Scientist: The target is an HD domain-containing protein from Desulfovibrio, and the site is a patch of helices and an adjoining loop, rich in aromatic residues. The binder is a 90-residue miniprotein.

The target sequence is MQGIVPDDEACTRLWDKYEMLDNIRAHSKVVANVATRLAKRAKSLGFCVNVEAVRASALLHDLAKTHCLCHGGSHAELGASWVVQETGNYELARGVFHHVYWPWKLPADDAARMCSLPFFILYADKRAKHDSFVTLESRFEDLIDRYGKTEEHRKSIRASYLQAKAIEDALSKHLGVGLAHTIPA

The starting binder is MSKDYVEVNGHRILRRILRRLRRVAKEGAKKYPDNDEIQSAYKTINKLLALPSPSAREVAQLFYVKMVIAVNLSDEVDLDELLSENYPDD

Predicted starting complex, target first:
Amino acid sequence: MQGIVPDDEACTRLWDKYEMLDNIRAHSKVVANVATRLAKRAKSLGFCVNVEAVRASALLHDLAKTHCLCHGGSHAELGASWVVQETGNYELARGVFHHVYWPWKLPADDAARMCSLPFFILYADKRAKHDSFVTLESRFEDLIDRYGKTEEHRKSIRASYLQAKAIEDALSKHLGVGLAHTIPA
Amino acid sequence: MSKDYVEVNGHRILRRILRRLRRVAKEGAKKYPDNDEIQSAYKTINKLLALPSPSAREVAQLFYVKMVIAVNLSDEVDLDELLSENYPDD
């Protein structure tokens, strides 16, 4: 792995540099706390996980969101490129790049691949509604209500829900925790 | 715009880099046939090379290819060396 892993203070300085809105910062903290707990559980079970990298990637996953709200574009793709520009760390960028949707079949039965940075961040992001920890069901009901105006949007949101649920089931199996009901301390 | 104008110095340098990345991605795709990220990167770099000139969207796809190589093929190649001026082209 190349580049650095910024700590919380360094991530906050990057939030300031890219003018992240306060609500996005609050959301990113919830996502990072959930992702960190998953990473620590995975590491305690013997998986090869860099908890600090998971946390940093989660804190930075929406780094480009304020910009893209104003100017359009993919905040996942732009944010990943900004993460590399600032840290030199492509592993962090991979988590940012894929945090919205994993475009391939999930490696659900491969515990080592599932219990890794991109899936911790993707899943944690789907368990956070604004600055609150929520169920996947509550999160996706909200997304349908706010963004489900066309059949195309509803279909995309439902696909994301089904994927997030499959990730939850796979992670619950591999981490030995019913994640629908609790996140490890 | 003619093909000659598209081959301005910056464009020529970019196409050399794309060919290096394609070579690495091709070997990676052969070695790891079940790795979807690498397979996708190889398809992406081939699409970029087929275009006469890149748009901003295609430049973002170049970032994706570099990221996949850096994360998935670090044992085979150092991305910084691959992108250097002195890297030997085939």

How do they meet?

Colleague: These binders have not been made or assayed, so every structure and outcome is a prediction. The binder's helix 3 lays F63, Y64, M67, A70 and V71 across the area around target Y90 and F97. Helix 2 meets target W104 through D36, E37 and S40, and E37 forms a salt bridge with target R94.

Scientist: What happens with the binder mutations E37→Q, Y64→R and M67→F?

Colleague: Predicted affinity decreases sharply, and no reliable pose emerges. Glutamine lacks the charge that pairs with target R94, arginine puts a charge beside target F97 and W104, and a rigid ring replaces methionine among target Y90, A93, R94 and F97. Any of these could be responsible.

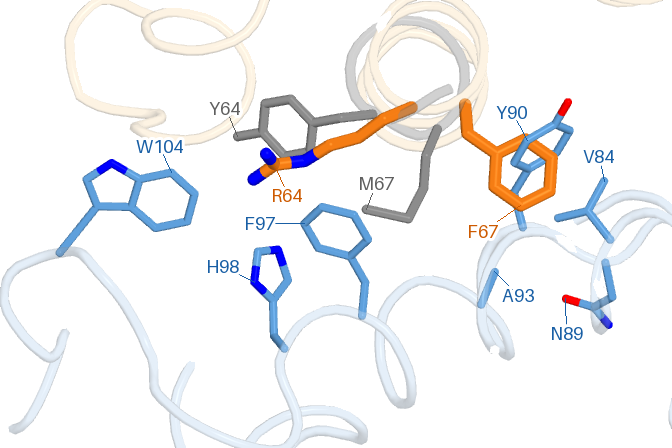
Binder M67→F and Y64→R laid onto the earlier pose near target Y90, F97 and W104, with old side chains gray, new ones orange and target residues blue. Each close-up shows one of several predicted models, with close polar atoms joined by dashes; only those that persist from model to model count as bonds in the text.

Scientist: Again from the start, how about F63→A, A70→S and L79→K?

Colleague: The modelled interface deteriorates greatly, leaving the binder's placement uncertain. F63 rests against target A80, S81, V84, Y90 and F97, a surface alanine probably cannot cover. The other mutations put polar groups where A70 and helix 4's L79 touch target Y90.

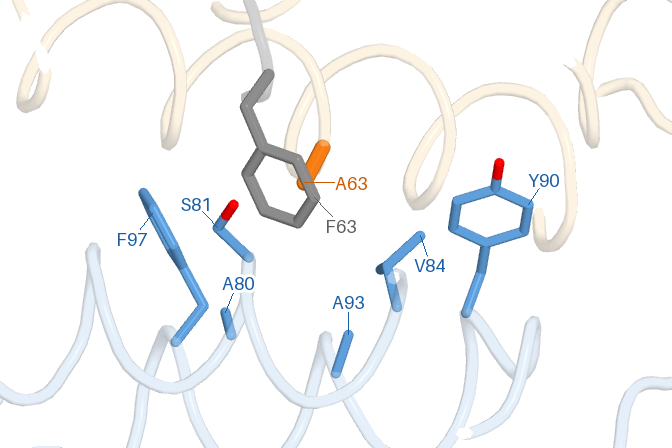
Binder F63→A beside target A80, S81, V84 and F97.

Scientist: And F63→L, Y64→M and M67→E?

Colleague: Predicted affinity is much lower, with no dependable pose. Both binder rings against target F97 are gone, and glutamate may pay heavily for shedding water in methionine's largely nonpolar surroundings.

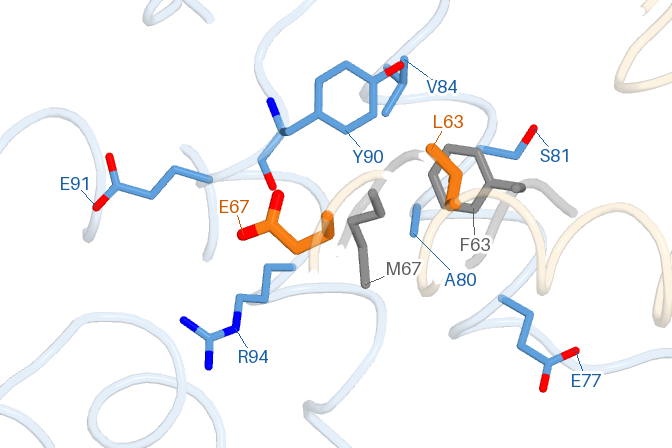
Binder F63→L and M67→E near target V84, Y90 and R94.

Scientist: What about Y64→S, A70→G and L79→R?

Colleague: Predicted affinity is about the same, so the starting design stays. S64 keeps target F97 but loses W104, and G70 only grazes target Y90. Perhaps in compensation, R79 touches target M1 and hydrogen-bonds to the backbone of target Q2 and G88, while binder K66, L82 and L83 settle against target Y90.

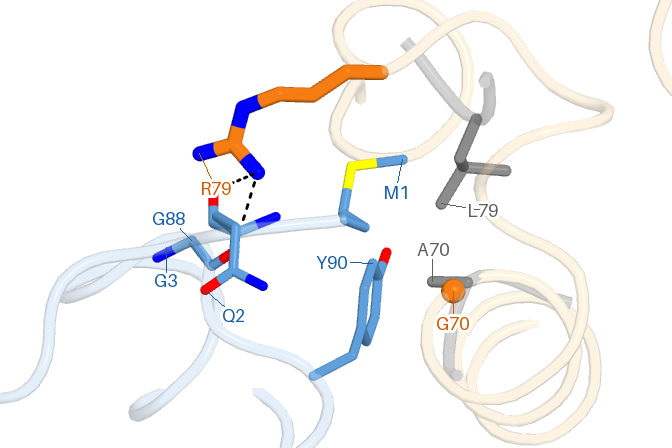
Binder L79→R and A70→G with target M1, Q2, G88 and Y90.

Scientist: How do D36→Q, K66→E and A70→L fare?

Colleague: They are predicted to diminish binding greatly, and the new contacts cannot be trusted. Originally D36 touches target W104, while K66 and A70 lie by target Y90. Leucine might crowd that ring, though either charge change could also matter.

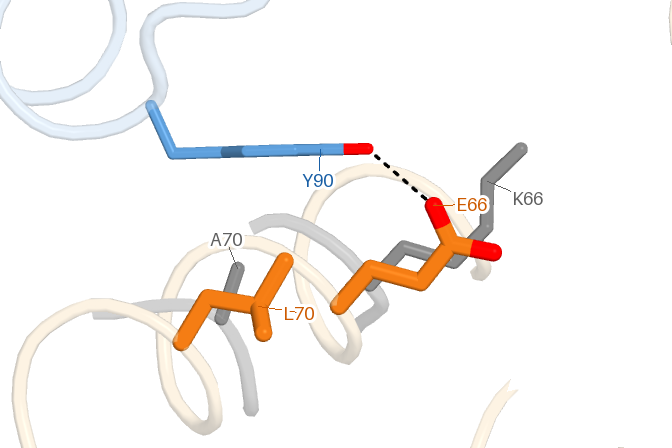
Binder K66→E and A70→L beside target Y90.

Scientist: Suppose the mutations are Y64→F, A70→K and V71→A?

Colleague: That design is far inferior by the score. F64 still meets target F97 and W104, K70 meets target Y90, and binder S40 gains a hydrogen bond to W104. However, A71 loses valine's contact with Y90 and scarcely reaches target R94, and binder M67 loses target A93. Looser packing along helix 3 is a plausible cause.

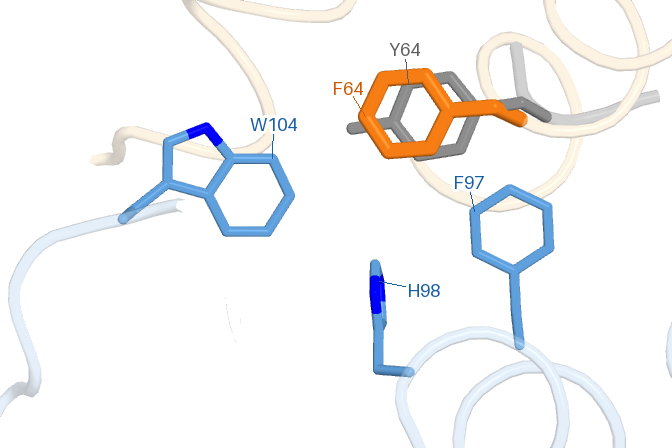
Binder Y64→F with target F97, H98 and W104.

Scientist: What do E37→P, A70→L and V71→T do?

Colleague: Predicted affinity decreases steeply, without a settled pose. Proline cannot form the salt bridge to target R94 and may distort helix 2. Beside target Y90, leucine adds bulk and threonine replaces one of valine's methyl groups with a hydroxyl.

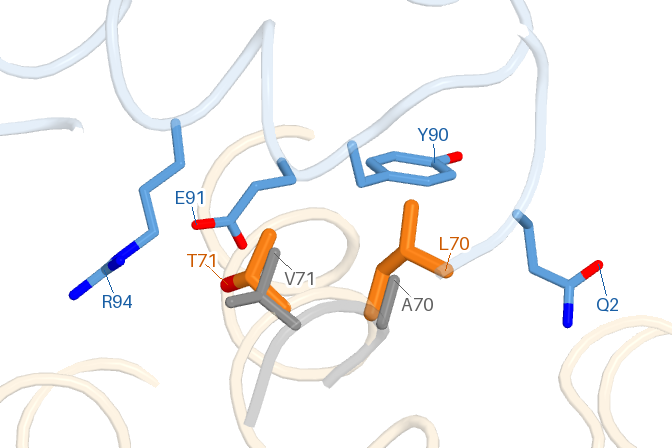
Binder V71→T and A70→L laid onto the earlier pose near target Y90, E91 and R94.

Scientist: And M67→Q with A70→Y and L79→Y?

Colleague: The modelled interface deteriorates severely, and the docking is unclear. All three original residues touch target Y90. Two tyrosines may overfill that space, while glutamine offers roughly methionine's length without its hydrophobic character.

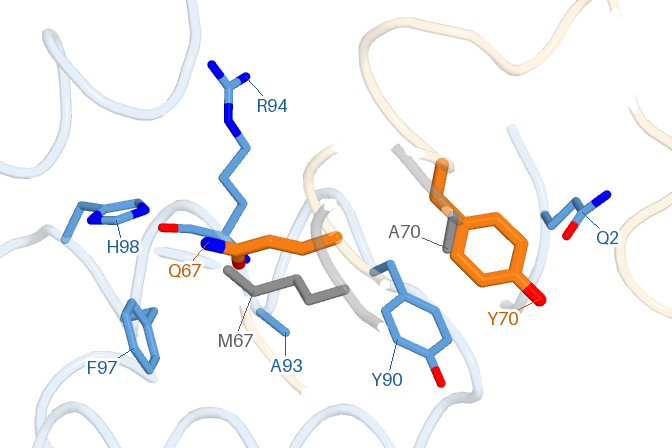
Binder M67→Q and A70→Y near target Y90, A93, R94 and F97.

Scientist: What comes of E37→R, F63→K and L79→Q?

Colleague: Predicted affinity is lower, and the binder sits differently. R37 forms a salt bridge with target E77, replacing E37's pairing with target R94. Neither K63 nor Q79 keeps a steady contact, so the new bridge apparently does not make up for what is lost.

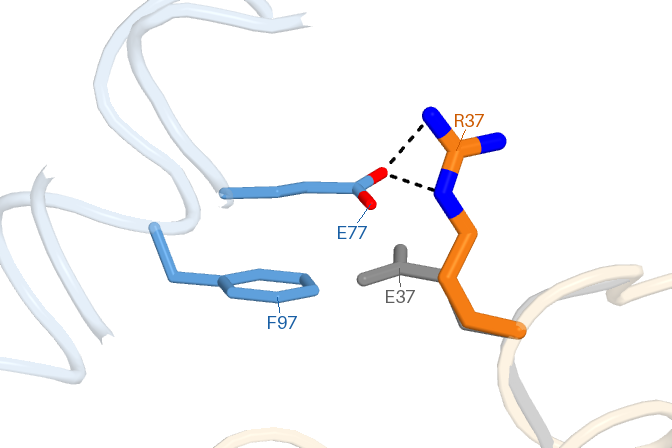
Binder E37→R near target E77 and F97, with the old binder laid onto the new pose.

Scientist: How about D36→H, Y64→T and M67→A?

Colleague: This design is much inferior by the score and has no convincing pose. Shortening binder residues 64 and 67 probably uncovers target F97, which both normally touch. The effect of histidine beside target W104 cannot be separated out.

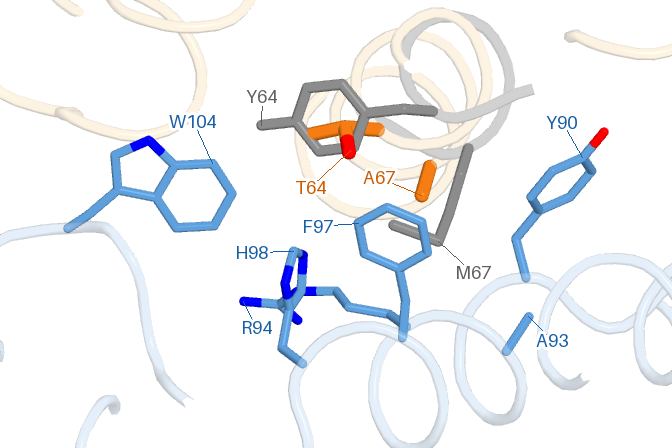
Binder M67→A and Y64→T with target Y90, F97 and W104.

Scientist: What about E27→R, Y64→F and N72→Y?

Colleague: Predicted affinity increases, making this the best design so far. On helix 3, Y72 hydrogen-bonds to target R94, where the shorter asparagine has no lasting contact. Binder E37 gains packing against R94 and a hydrogen bond to target H98, and binder L83's backbone hydrogen-bonds to target Y90. F64 keeps tyrosine's partners, and position 27 on helix 1 stays out of steady contact. The added bonds may explain the gain, but no mutation is isolated.

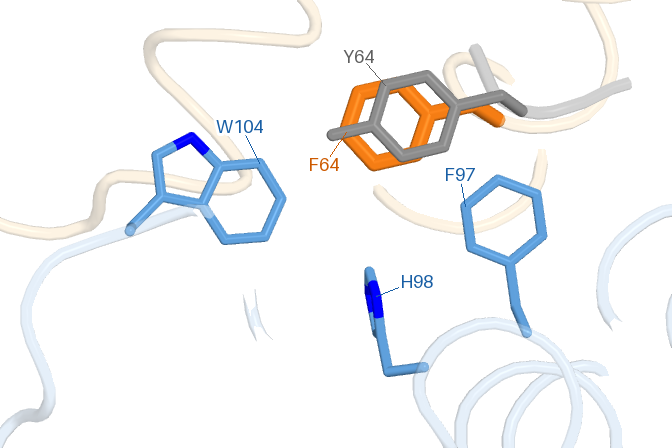
Binder Y64→F beside target F97, H98 and W104.

Scientist: With those carried forward, what do N35→Q, F63→Y and F64→Y do?

Colleague: They are predicted to diminish binding substantially, with no trustworthy placement. Binder loop residue N35 only brushes target R113, and the starting design accommodates Y64. That casts suspicion on the added hydroxyl at 63, near target V84, without proving it responsible.

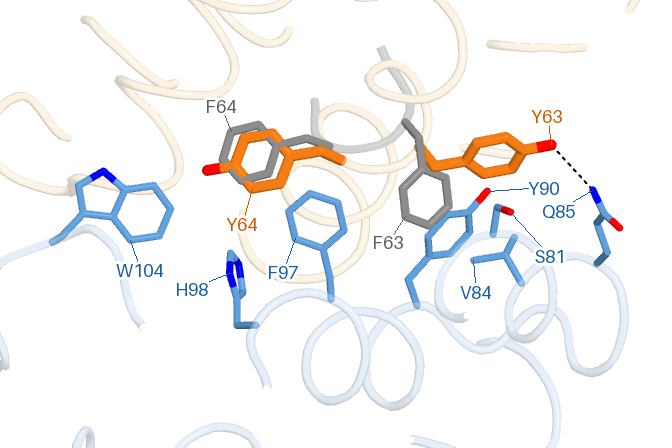
Binder F63→Y and F64→Y near target S81, V84, F97 and W104.

Scientist: And N35→E, E37→Q and M67→R?

Colleague: Predicted affinity is far lower, and the pose is unresolved. Binder position 37 loses its charge beside target R94 and H98, while arginine at 67 would bring a positive charge near R94. Any attraction between E35 and target R113 seems insufficient.

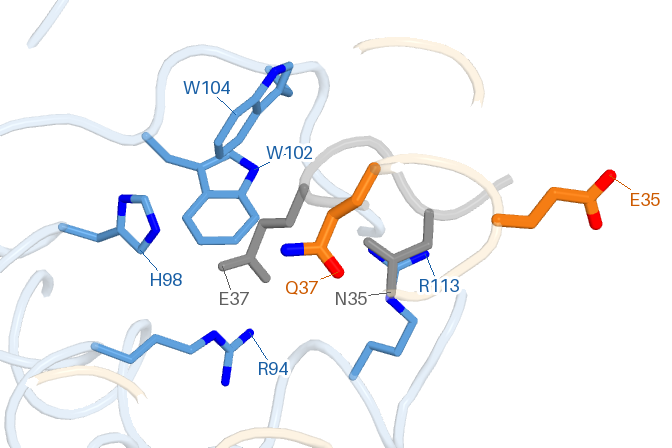
Binder E37→Q and N35→E laid onto the earlier pose near target R94, H98 and R113.

Scientist: What happens with D36→H, R57→N and Y72→R?

Colleague: The modelled interface deteriorates. H36 still touches target W104, but N57 on helix 3 loses arginine's salt bridge to target E77. R72 replaces a hydrogen bond to target R94 with a nearby like charge, which probably repels it. Binder E37 also loses target H98 and W102.

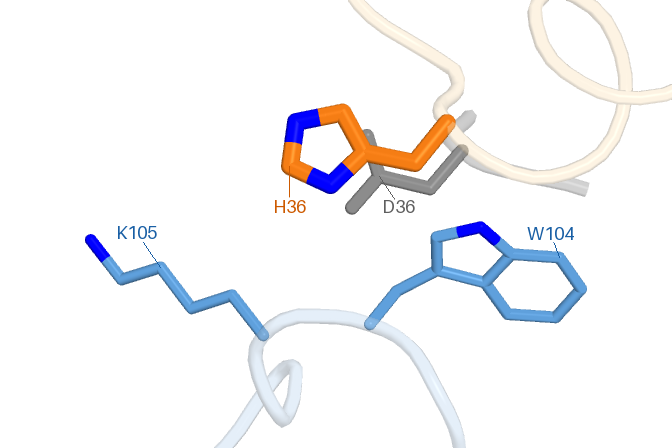
Binder D36→H with target W104 and K105.

Scientist: How do I45→V, V59→F and A70→G compare?

Colleague: Predicted affinity is essentially unchanged, and they are not kept. Binder positions 45 and 59, on helices 2 and 3, have no steady target contact before or after. G70 mostly withdraws from target Y90, binder F63 and L83 lose their contacts with it, and binder R57 loses its salt bridge. The contacts don't explain why this costs so little.

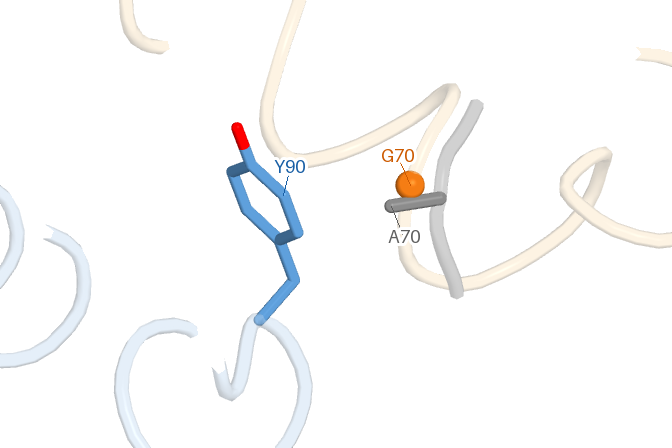
Binder A70→G beside target Y90.

Scientist: What about S40→Y, Q61→S and A70→G?

Colleague: They are predicted to boost binding, and all three are kept. Y40 gives up serine's hydrogen bond to target W104 but still lies against it, perhaps covering more with its broad ring. Position 61 on helix 3 has no steady contact either way. G70 only skims target Y90, and binder R57, F63 and L83 show the same losses as in the previous design, while binder L79 regains Y90. Y40 is a plausible contributor, though it is never tried alone.

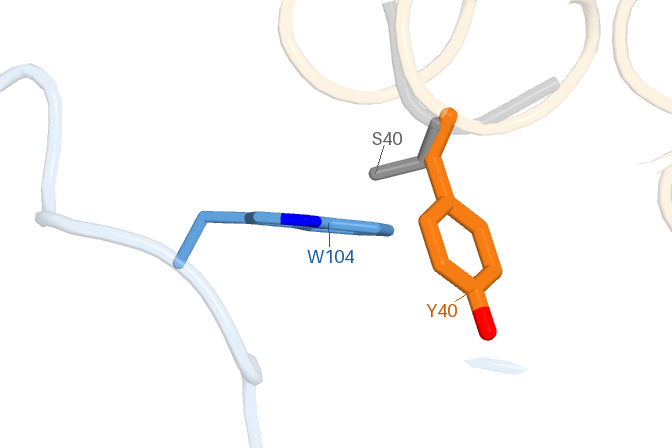
Binder S40→Y beside target W104.

Scientist: Which design is best overall?

Colleague: That one, whose predicted affinity is higher than the starting design's and whose interface is confidently modelled. It carries E27→R, S40→Y, Q61→S, Y64→F, A70→G and N72→Y.

Its sequence is MSKDYVEVNGHRILRRILRRLRRVAKRGAKKYPDNDEIQYAYKTINKLLALPSPSAREVASLFFVKMVIGVYLSDEVDLDELLSENYPDD

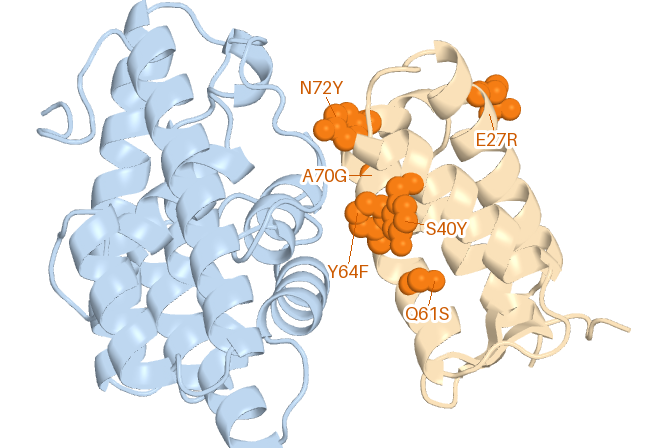
The final complex, with the target pale blue, the binder pale orange and side chains that differ from the start as orange spheres.

Scientist: So what does this target want from a binder?

Colleague: The predictions favor a hydrophobic face on helix 3: F63 against target A80, S81, V84 and F97, F64 against target F97 and W104, and flexible M67 with V71 against target Y90 and R94. Around it, they favor acidic E37 and hydrogen-bonding Y72 as partners for target R94, and aromatic Y40 against target W104.

They also favor keeping binder position 70 small, since every design with leucine, lysine or tyrosine there fares much worse. The changes they disfavor include replacing F63 or M67, shrinking V71 or making it polar, removing the charge at 37, and placing positive charge beside target R94. Because the mutations always come in threes, each preference remains an inference.